Student: The target is a DUF695 domain-containing protein from Actinomycetota, possibly a single domain of it: MRAYLPMTIDGVRNFYLQKSCVPEIVYAPTIKFITANPELDDEEAEYEISMIAARASGGFVIAVELAEKEVSQHNEETIEILHEIIWDRVEALFVYDSVEDELTWYATQEVGDYLQSVGNK

The starting design is a 70-residue minibinder: NRRLRRRLRYIFYRFAEKIDRAFIEFLREFRRRRGGGSEESEEIERLLLEIINFFLKSMREFVEEIIRRL

Modelled complex:
């Protein structure tokens, strides 16, 4: 299951350095969301969820892949998970531009260089 | 046309993720076959990483340019 973790820059840095996190909220394109939004195809629903996560974030969204056994509950736009998420589950970093309301994709191996380029705070 | 731009942007990014995954698998196989640890093997691996990171950066910039023109 593809899921989206809203984060601040400090959240991303801590996750990258610790190689794990316990997210406060996990957005996902659940069957409840898809059923409630029948005008969206699967790809559009996935994108809409990513943007919902972005608008709730402190500027960043981490995309992850989770196994069904790791999910304890499915809400409409979110899921509940049983355990911490490890870095190996990360598929992408998205940087949110709140002015343009857009996400910019970065590969997982680019995260270290990205964090260094945007400063030491 | 906002819906079309959103779909194209998302399709491009999902495509970039697939390319990144294929590259990771390639490096994993390259490392397995060469065993690593030789100076030549490490230099080749470093060069491959530089090339693919350049390609991914270029692809990101390409996607942004296409979307800007839509």
């Amino acid at each position: 299951m593809r899921a989206y973790l809203p984060m601040t820059i400090d959240g991303v840095r801590n996750f990258y350095l610790q190689k794990s996190c316990v997210p406060e909220i996990v957005y996902a394109p659940t069957i409840k969301f898809i059923t409630a939004n029948p005008e969206l195809d699967d790809e559009e629903a996935e994108y809409e969820i990513s943007m919902i996560a972005a608008r709730a974030s402190g500027g960043f969204v981490i995309a992850v892949e989770l196994a069904e056994k790791e999910v304890s509950q499915h809400n409409e736009e979110t899921i509940e998970i049983l355990h911490e998420i490890i870095w190996d589950r990360v598929e992408a970093l998205f940087v949110y531009d709140s002015v343009e309301d857009e996400l910019t994709w970065y590969a997982t191996q680019e995260v270290g260089d990205y964090l260094q380029s945007v400063g030491n705070k | 046309n906002r819906r079309l731009r959103r779909r194209l942007r998302y399709i491009f990014y999902r495509f970039a993720e697939k390319i990144d995954r294929a590259f990771i698998e390639f490096l994993r196989e390259f490392r397995r076959r060469r065993g690593g640890g030789s100076e030549e093997s490490e230099e080749i691996e470093r060069l491959l990483l530089e090339i693919i990171n350049f390609f991914l950066k270029s692809m990101r910039e390409f996607v942004e340019e296409i979307i800007r023109r839509l």

Where do they meet?

Tutor: The binder's first helix crosses an acidic helical patch, around target E43, E46, Y47 and E48, and a strand that includes target E102 to W105. Its second helix reaches target W105 and nearby E110. Every structure and binding outcome here is computed, with nothing measured.

Student: What happens with R3->H/R14->T/D20->E/R60->V?

Tutor: Predicted affinity is far lower, so the start remains the best design so far. Binder R3, R14 and R60 originally form salt bridges with target E44, E46 and E110, and binder D20 hydrogen-bonds to target Q109. The variant has no reliable placement, so its contacts can't be read. Removing several positive charges beside an acidic surface may hurt, but no single swap can be blamed.

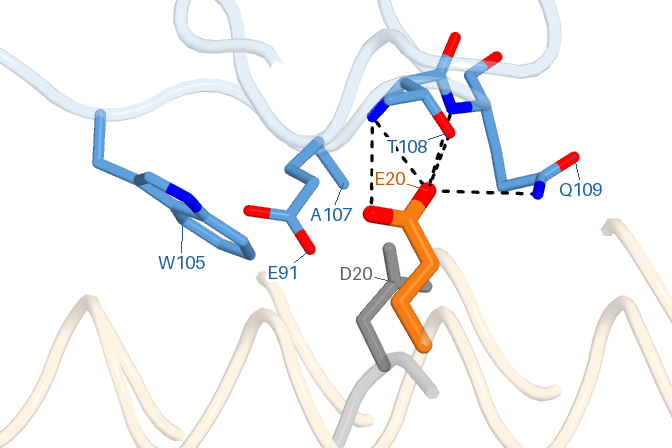
D20->E near target W105 and Q109, with the old side chain gray, the new one orange and target residues blue. The close-ups each come from a single predicted structure, whose polar contacts are dashed; some don't hold up in repeat predictions, and the text doesn't count them.

Student: How about I11->L?

Tutor: Predicted affinity is about the same, and the swap is left behind. Both side chains only graze target E43, so reshaping this hydrophobic group probably matters little.

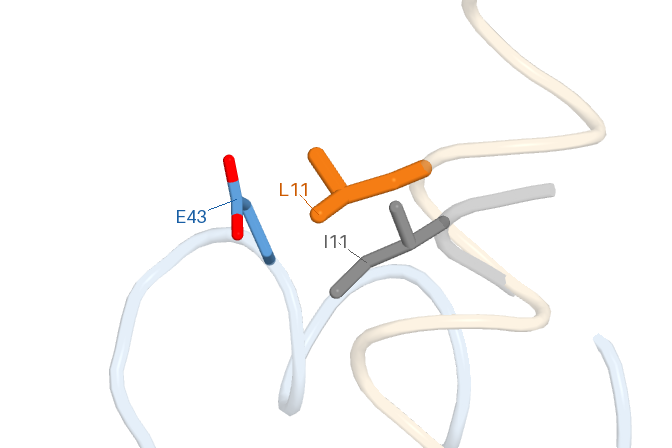
I11->L beside target E43.

Student: And R60->Q?

Tutor: It makes no real difference to predicted binding and isn't kept. The arginine lies against target T104 and Y106, hydrogen-bonds to the W105 backbone and pairs with E110. Glutamine merely brushes T104 and W105. New contacts elsewhere, including a hydrogen bond from binder E17 to target W105, may offset the loss.

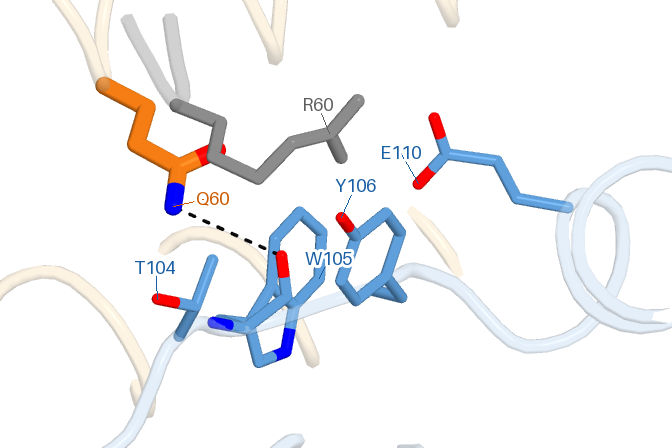
R60->Q with target T104, W105, Y106 and E110.

Student: What does R14->L do?

Tutor: Predicted affinity holds level, so R14 stays. The arginine forms a salt bridge with target E46 but also sits near the positive target R2. Leucine gives up both the attraction and the repulsion and rests against target E43, plausibly an even trade.

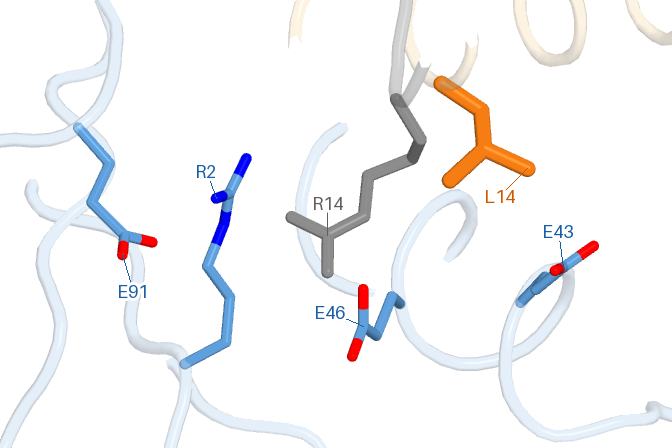
R14->L among target R2, E43 and E46.

Student: What about R3->Y/Y10->H/E17->D/R60->Q?

Tutor: The variant is predicted to bind about as well as the start, which stays in place. Binder Y3 trades the salt bridge with target E44 for contact with target Y47, and binder Q60 again makes little contact. Binder H10 preserves the tyrosine's packing against target E43, E46 and Y47 and its hydrogen bond to E46, while binder D17 still pairs with target R2. Those similar replacements may help the interface tolerate the set.

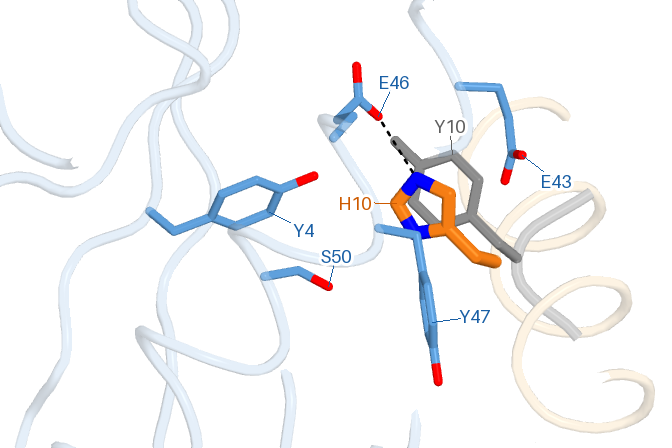
Y10->H with target E43, E46 and Y47.

Student: How does L56->K fare?

Tutor: It is predicted to weaken binding and is dropped. Binder L56, on the second helix, sits against target W105. With lysine, the complex has no dependable predicted arrangement. My inference is that this patch of tryptophan suits a hydrophobic neighbor better than a charged one, even with target E110 nearby.

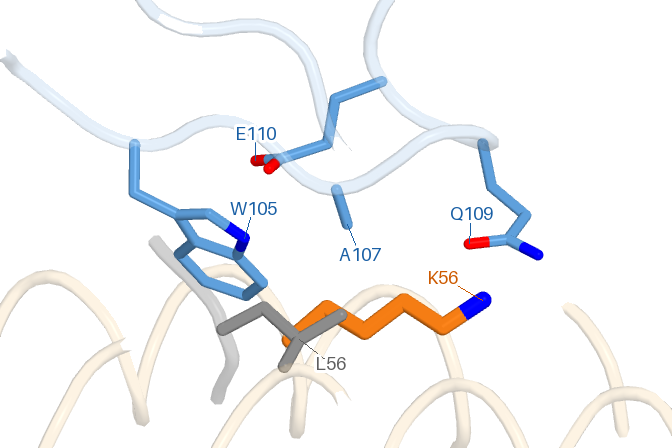
L56->K near target W105 and E110.

Student: What comes of R3->E?

Tutor: Predicted affinity is higher, making this the best design so far. The new glutamate loses the salt bridge with target E44 and lies near the like-charged target E48, so its own contacts don't explain the gain. However, binder R7 now pairs with target E44 and leans on Y47, and binder R6 meets target D101. Perhaps a negative charge steadies this arginine-rich end of the helix and lets it settle differently.

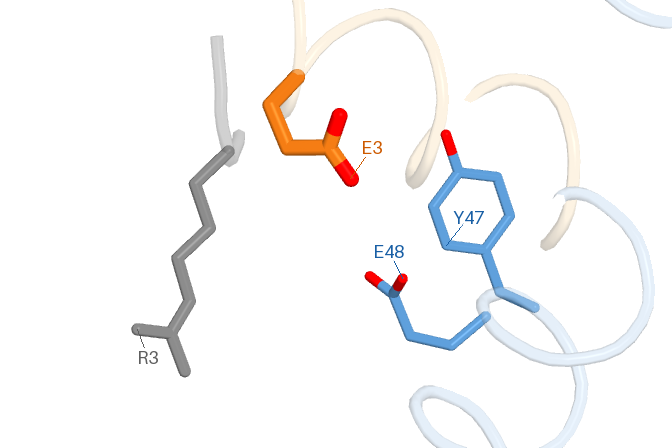
R3->E near target Y47 and E48, with the old binder laid onto the new pose.

Student: Building on that, what about R6->K/D20->H/E40->R/N53->R?

Tutor: Predicted binding is essentially unchanged, and none of the swaps is kept. Binder K6 retains the salt bridge and backbone hydrogen bond with target D101, while its packing shifts to target E102. Binder H20 still hydrogen-bonds to target Q109, and position 40 has no lasting target contact either way. Binder R53 exchanges a hydrogen bond to target Q109 for a salt bridge with D113, so the set mostly preserves or trades contacts.

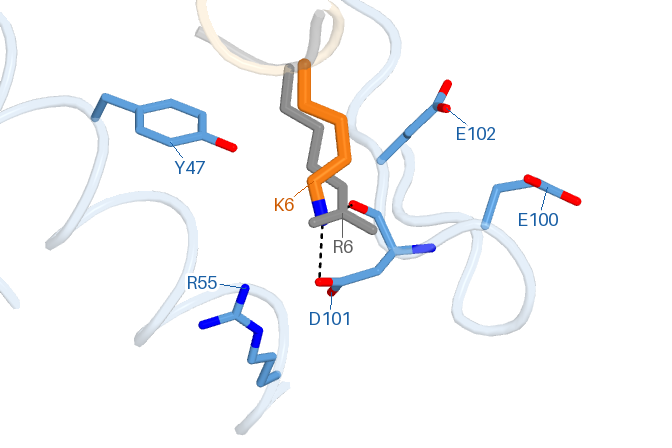
R6->K with target Y47, D101 and E102.

Student: And A16->L?

Tutor: That is predicted to strengthen binding, and it carries forward. Alanine already touches target W105, but leucine can cover more of the broad ring, which is the likely benefit. Binder L56 also gains contact with target E110, and binder E3 gains a hydrogen bond to target Y47.

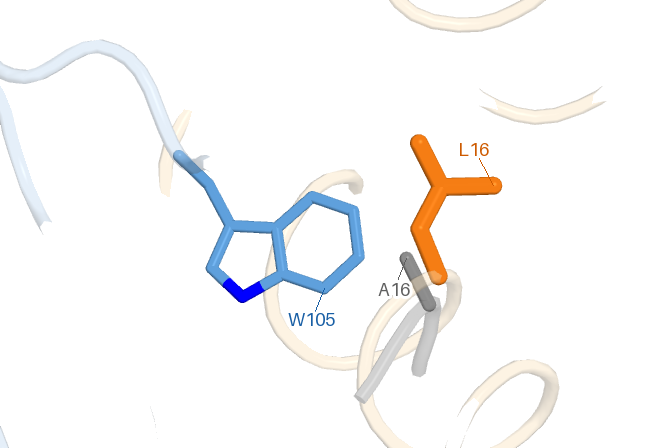
A16->L against target W105.

Student: What is the effect of R60->N?

Tutor: Predicted affinity is lower, so arginine stays. Asparagine keeps none of its contacts with target T104, W105, Y106 and E110, and binder R9 loses its hydrogen bonds to the same strand. Since glutamine is tolerated in the starting design, lost charge alone is an unlikely explanation. Asparagine may be too short to reach, or the updated design may rely more on this position.

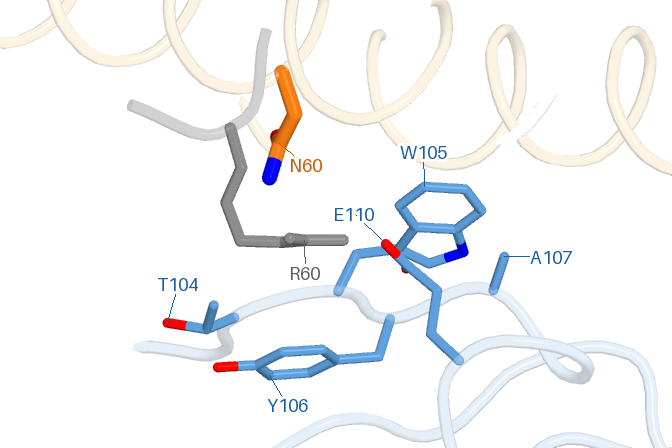
R60->N with target T104, W105, Y106 and E110.

Student: How about I24->M/R28->E?

Tutor: Together they give higher predicted affinity and become part of the best design so far. Binder I24 only skims target Q109, whereas the longer, flexible methionine settles against it. Position 28 has no steady target contact before or after, though reversing its charge could ease repulsion among the binder's arginines. The two contributions can't be separated.

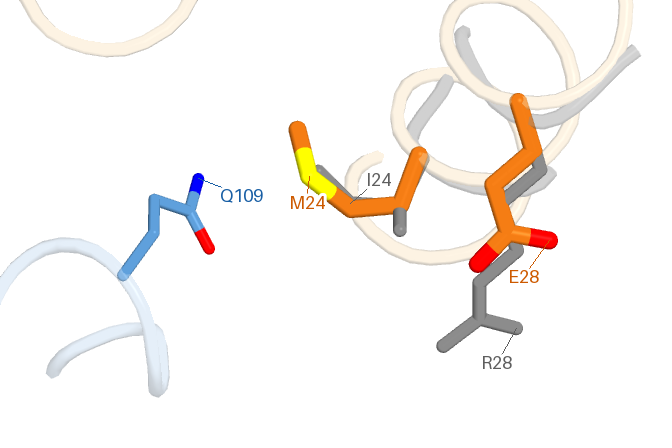
I24->M/R28->E, with target Q109 shown.

Student: What happens with R6->V/E17->Q/R21->I/I52->M?

Tutor: This set is predicted to weaken binding sharply and is discarded. Binder V6 touches target Y47 instead of D101. Binder Q17 stays against target W105 but has only a hydrogen bond to target R2, where glutamate has a salt bridge. Binder I21 loses a faint contact with target E91, and position 52 remains at the fringe of target Q109. The lost charges at 6 and 17 are plausible causes, though neither is isolated.

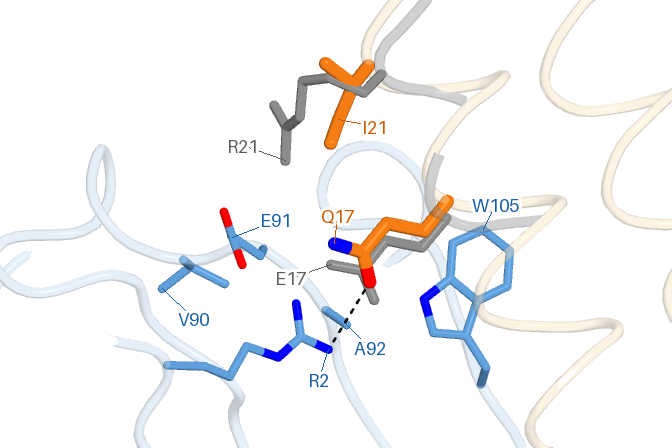
E17->Q/R21->I near target R2, E91 and W105.

Student: And Y10->L?

Tutor: Predicted affinity is lower, so Y10 remains. In the best design so far, this tyrosine hydrogen-bonds to target Y4 and E46 and nestles among E46, Y47, S50 and F94. Leucine keeps only the Y47 contact, and binder E3 and R7 lose theirs with that ring. Given the earlier histidine variant, the site seems to favor a flat ring that can also hydrogen-bond.

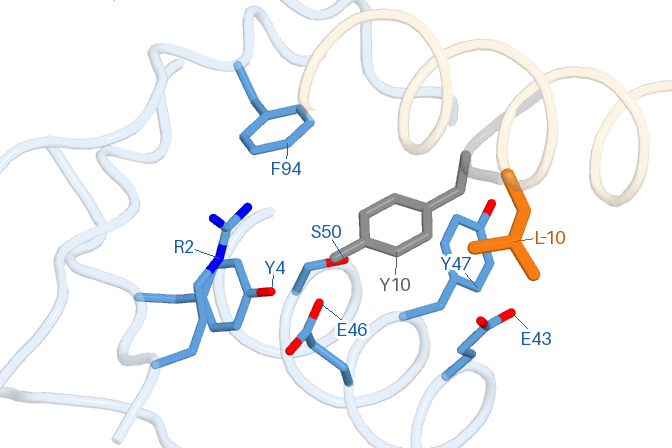
Y10->L among target Y4, E46, Y47, S50 and F94.

Student: What about I11->S/F15->Q/D20->N/R21->K?

Tutor: The combination is predicted to strengthen binding and is now the best design so far. Binder S11 hydrogen-bonds to target E43, which isoleucine only rests against. Binder N20 keeps the contact with target W105 and the hydrogen bond to Q109, while shedding a negative charge near an acidic surface. Binder Q15 and K21 make no steady target contact. The changes at 11 and 20 make chemical sense, but the credit belongs to the set.

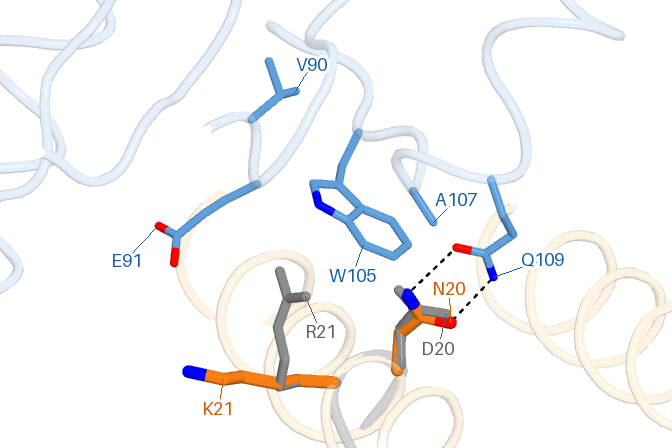
D20->N/R21->K near target E91, W105 and Q109.

Student: What does R5->K do?

Tutor: Predicted affinity hardly moves, and the swap isn't adopted. Binder R5 pairs with target E102 at the start, but in this design neither arginine nor lysine holds a target contact. The charge is also preserved, so little changes.

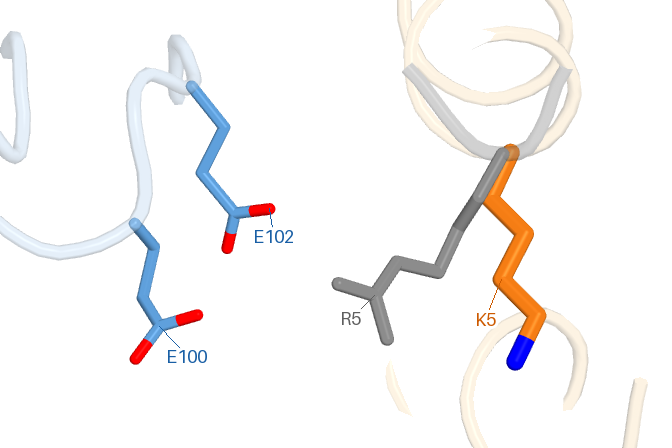
R5->K near target E100 and E102.

Student: How does R7->I/Y10->Q/M24->L/L49->R fare?

Tutor: It has lower predicted affinity and is set aside. Binder I7 loses the arginine's contact with target Y47 and salt bridge with E48. Binder Q10 retains only target Y47, without the tyrosine's hydrogen bonds. Binder L24 just brushes target Q109, and binder R49 loses a faint contact there. Position 10 is a reasonable suspect given the leucine result, but the other swaps may contribute.

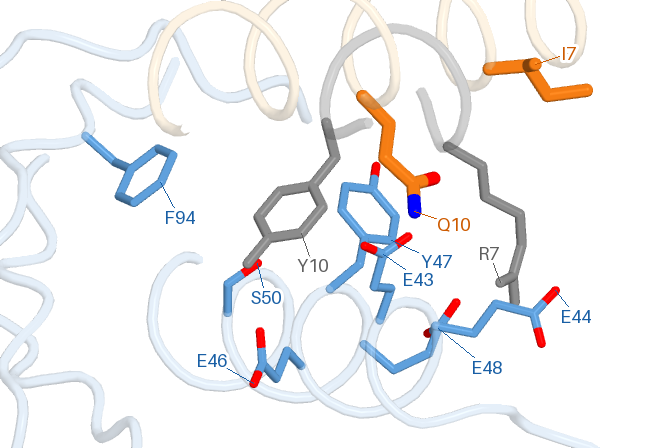
R7->I/Y10->Q with target E46, Y47, E48 and F94.

Student: And M24->Q/N53->K/V63->I/I66->V?

Tutor: Predicted binding stays about level, so these aren't kept. Binder Q24 exchanges packing against target Q109 for a hydrogen bond to T108. Binder K53 gives up a hydrogen bond to target Q109, but lies along it and pairs with target D113. Positions 63 and 66 have no steady target contact. This edge appears to accept several arrangements.

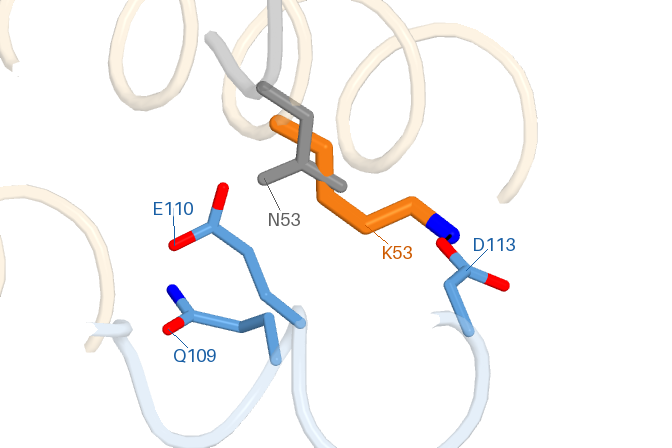
N53->K with target Q109, E110 and D113.

Student: What about R7->Q?

Tutor: Predicted affinity is much the same, and R7 stays. Glutamine loses the salt bridge with target E48 but still lies against target Y47. That suggests the salt bridge is dispensable, perhaps because exposed charges already interact well with water.

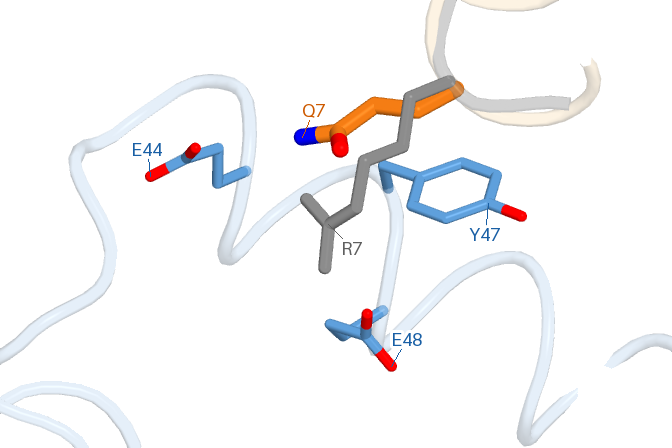
R7->Q beside target Y47 and E48.

Student: Which design comes out best overall?

Tutor: The one carrying R3->E/I11->S/F15->Q/A16->L/D20->N/R21->K/I24->M/R28->E. Its predicted affinity is far higher than the start's, and its interface is modelled with confidence. Its sequence is: NRELRRRLRYSFYRQLEKINKAFMEFLEEFRRRRGGGSEESEEIERLLLEIINFFLKSMREFVEEIIRRL

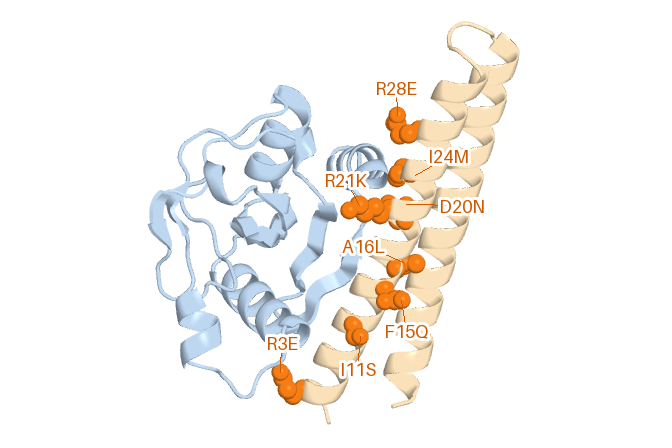
The whole final complex, with the target pale blue, the binder pale orange and side chains that differ from the start as orange spheres.

Student: So what does this target want from a binder?

Tutor: The predictions favor hydrophobic cover for target W105, with leucines at binder positions 16 and 56 alongside Y13. At binder position 10 they favor a hydrogen-bonding ring, such as tyrosine, between target Y4, E46, Y47 and F94. Binder position 60 appears to need a long polar side chain, with arginine reaching the target strand and E110.

Around these, the best design has binder R6 and R9 along target D101 to T104, and binder E17 paired with target R2, though these charges are never varied alone. Glutamate is favored over arginine at binder position 3. Binder S11, N20 and M24 suit target E43 and Q109, with support only from combined swaps.

The predictions argue against lysine at binder position 56, leucine at 10 and asparagine at 60. They also caution against adding positive charge just because the target is acidic: binder positions 7 and 14 can each lose a salt bridge with little predicted cost.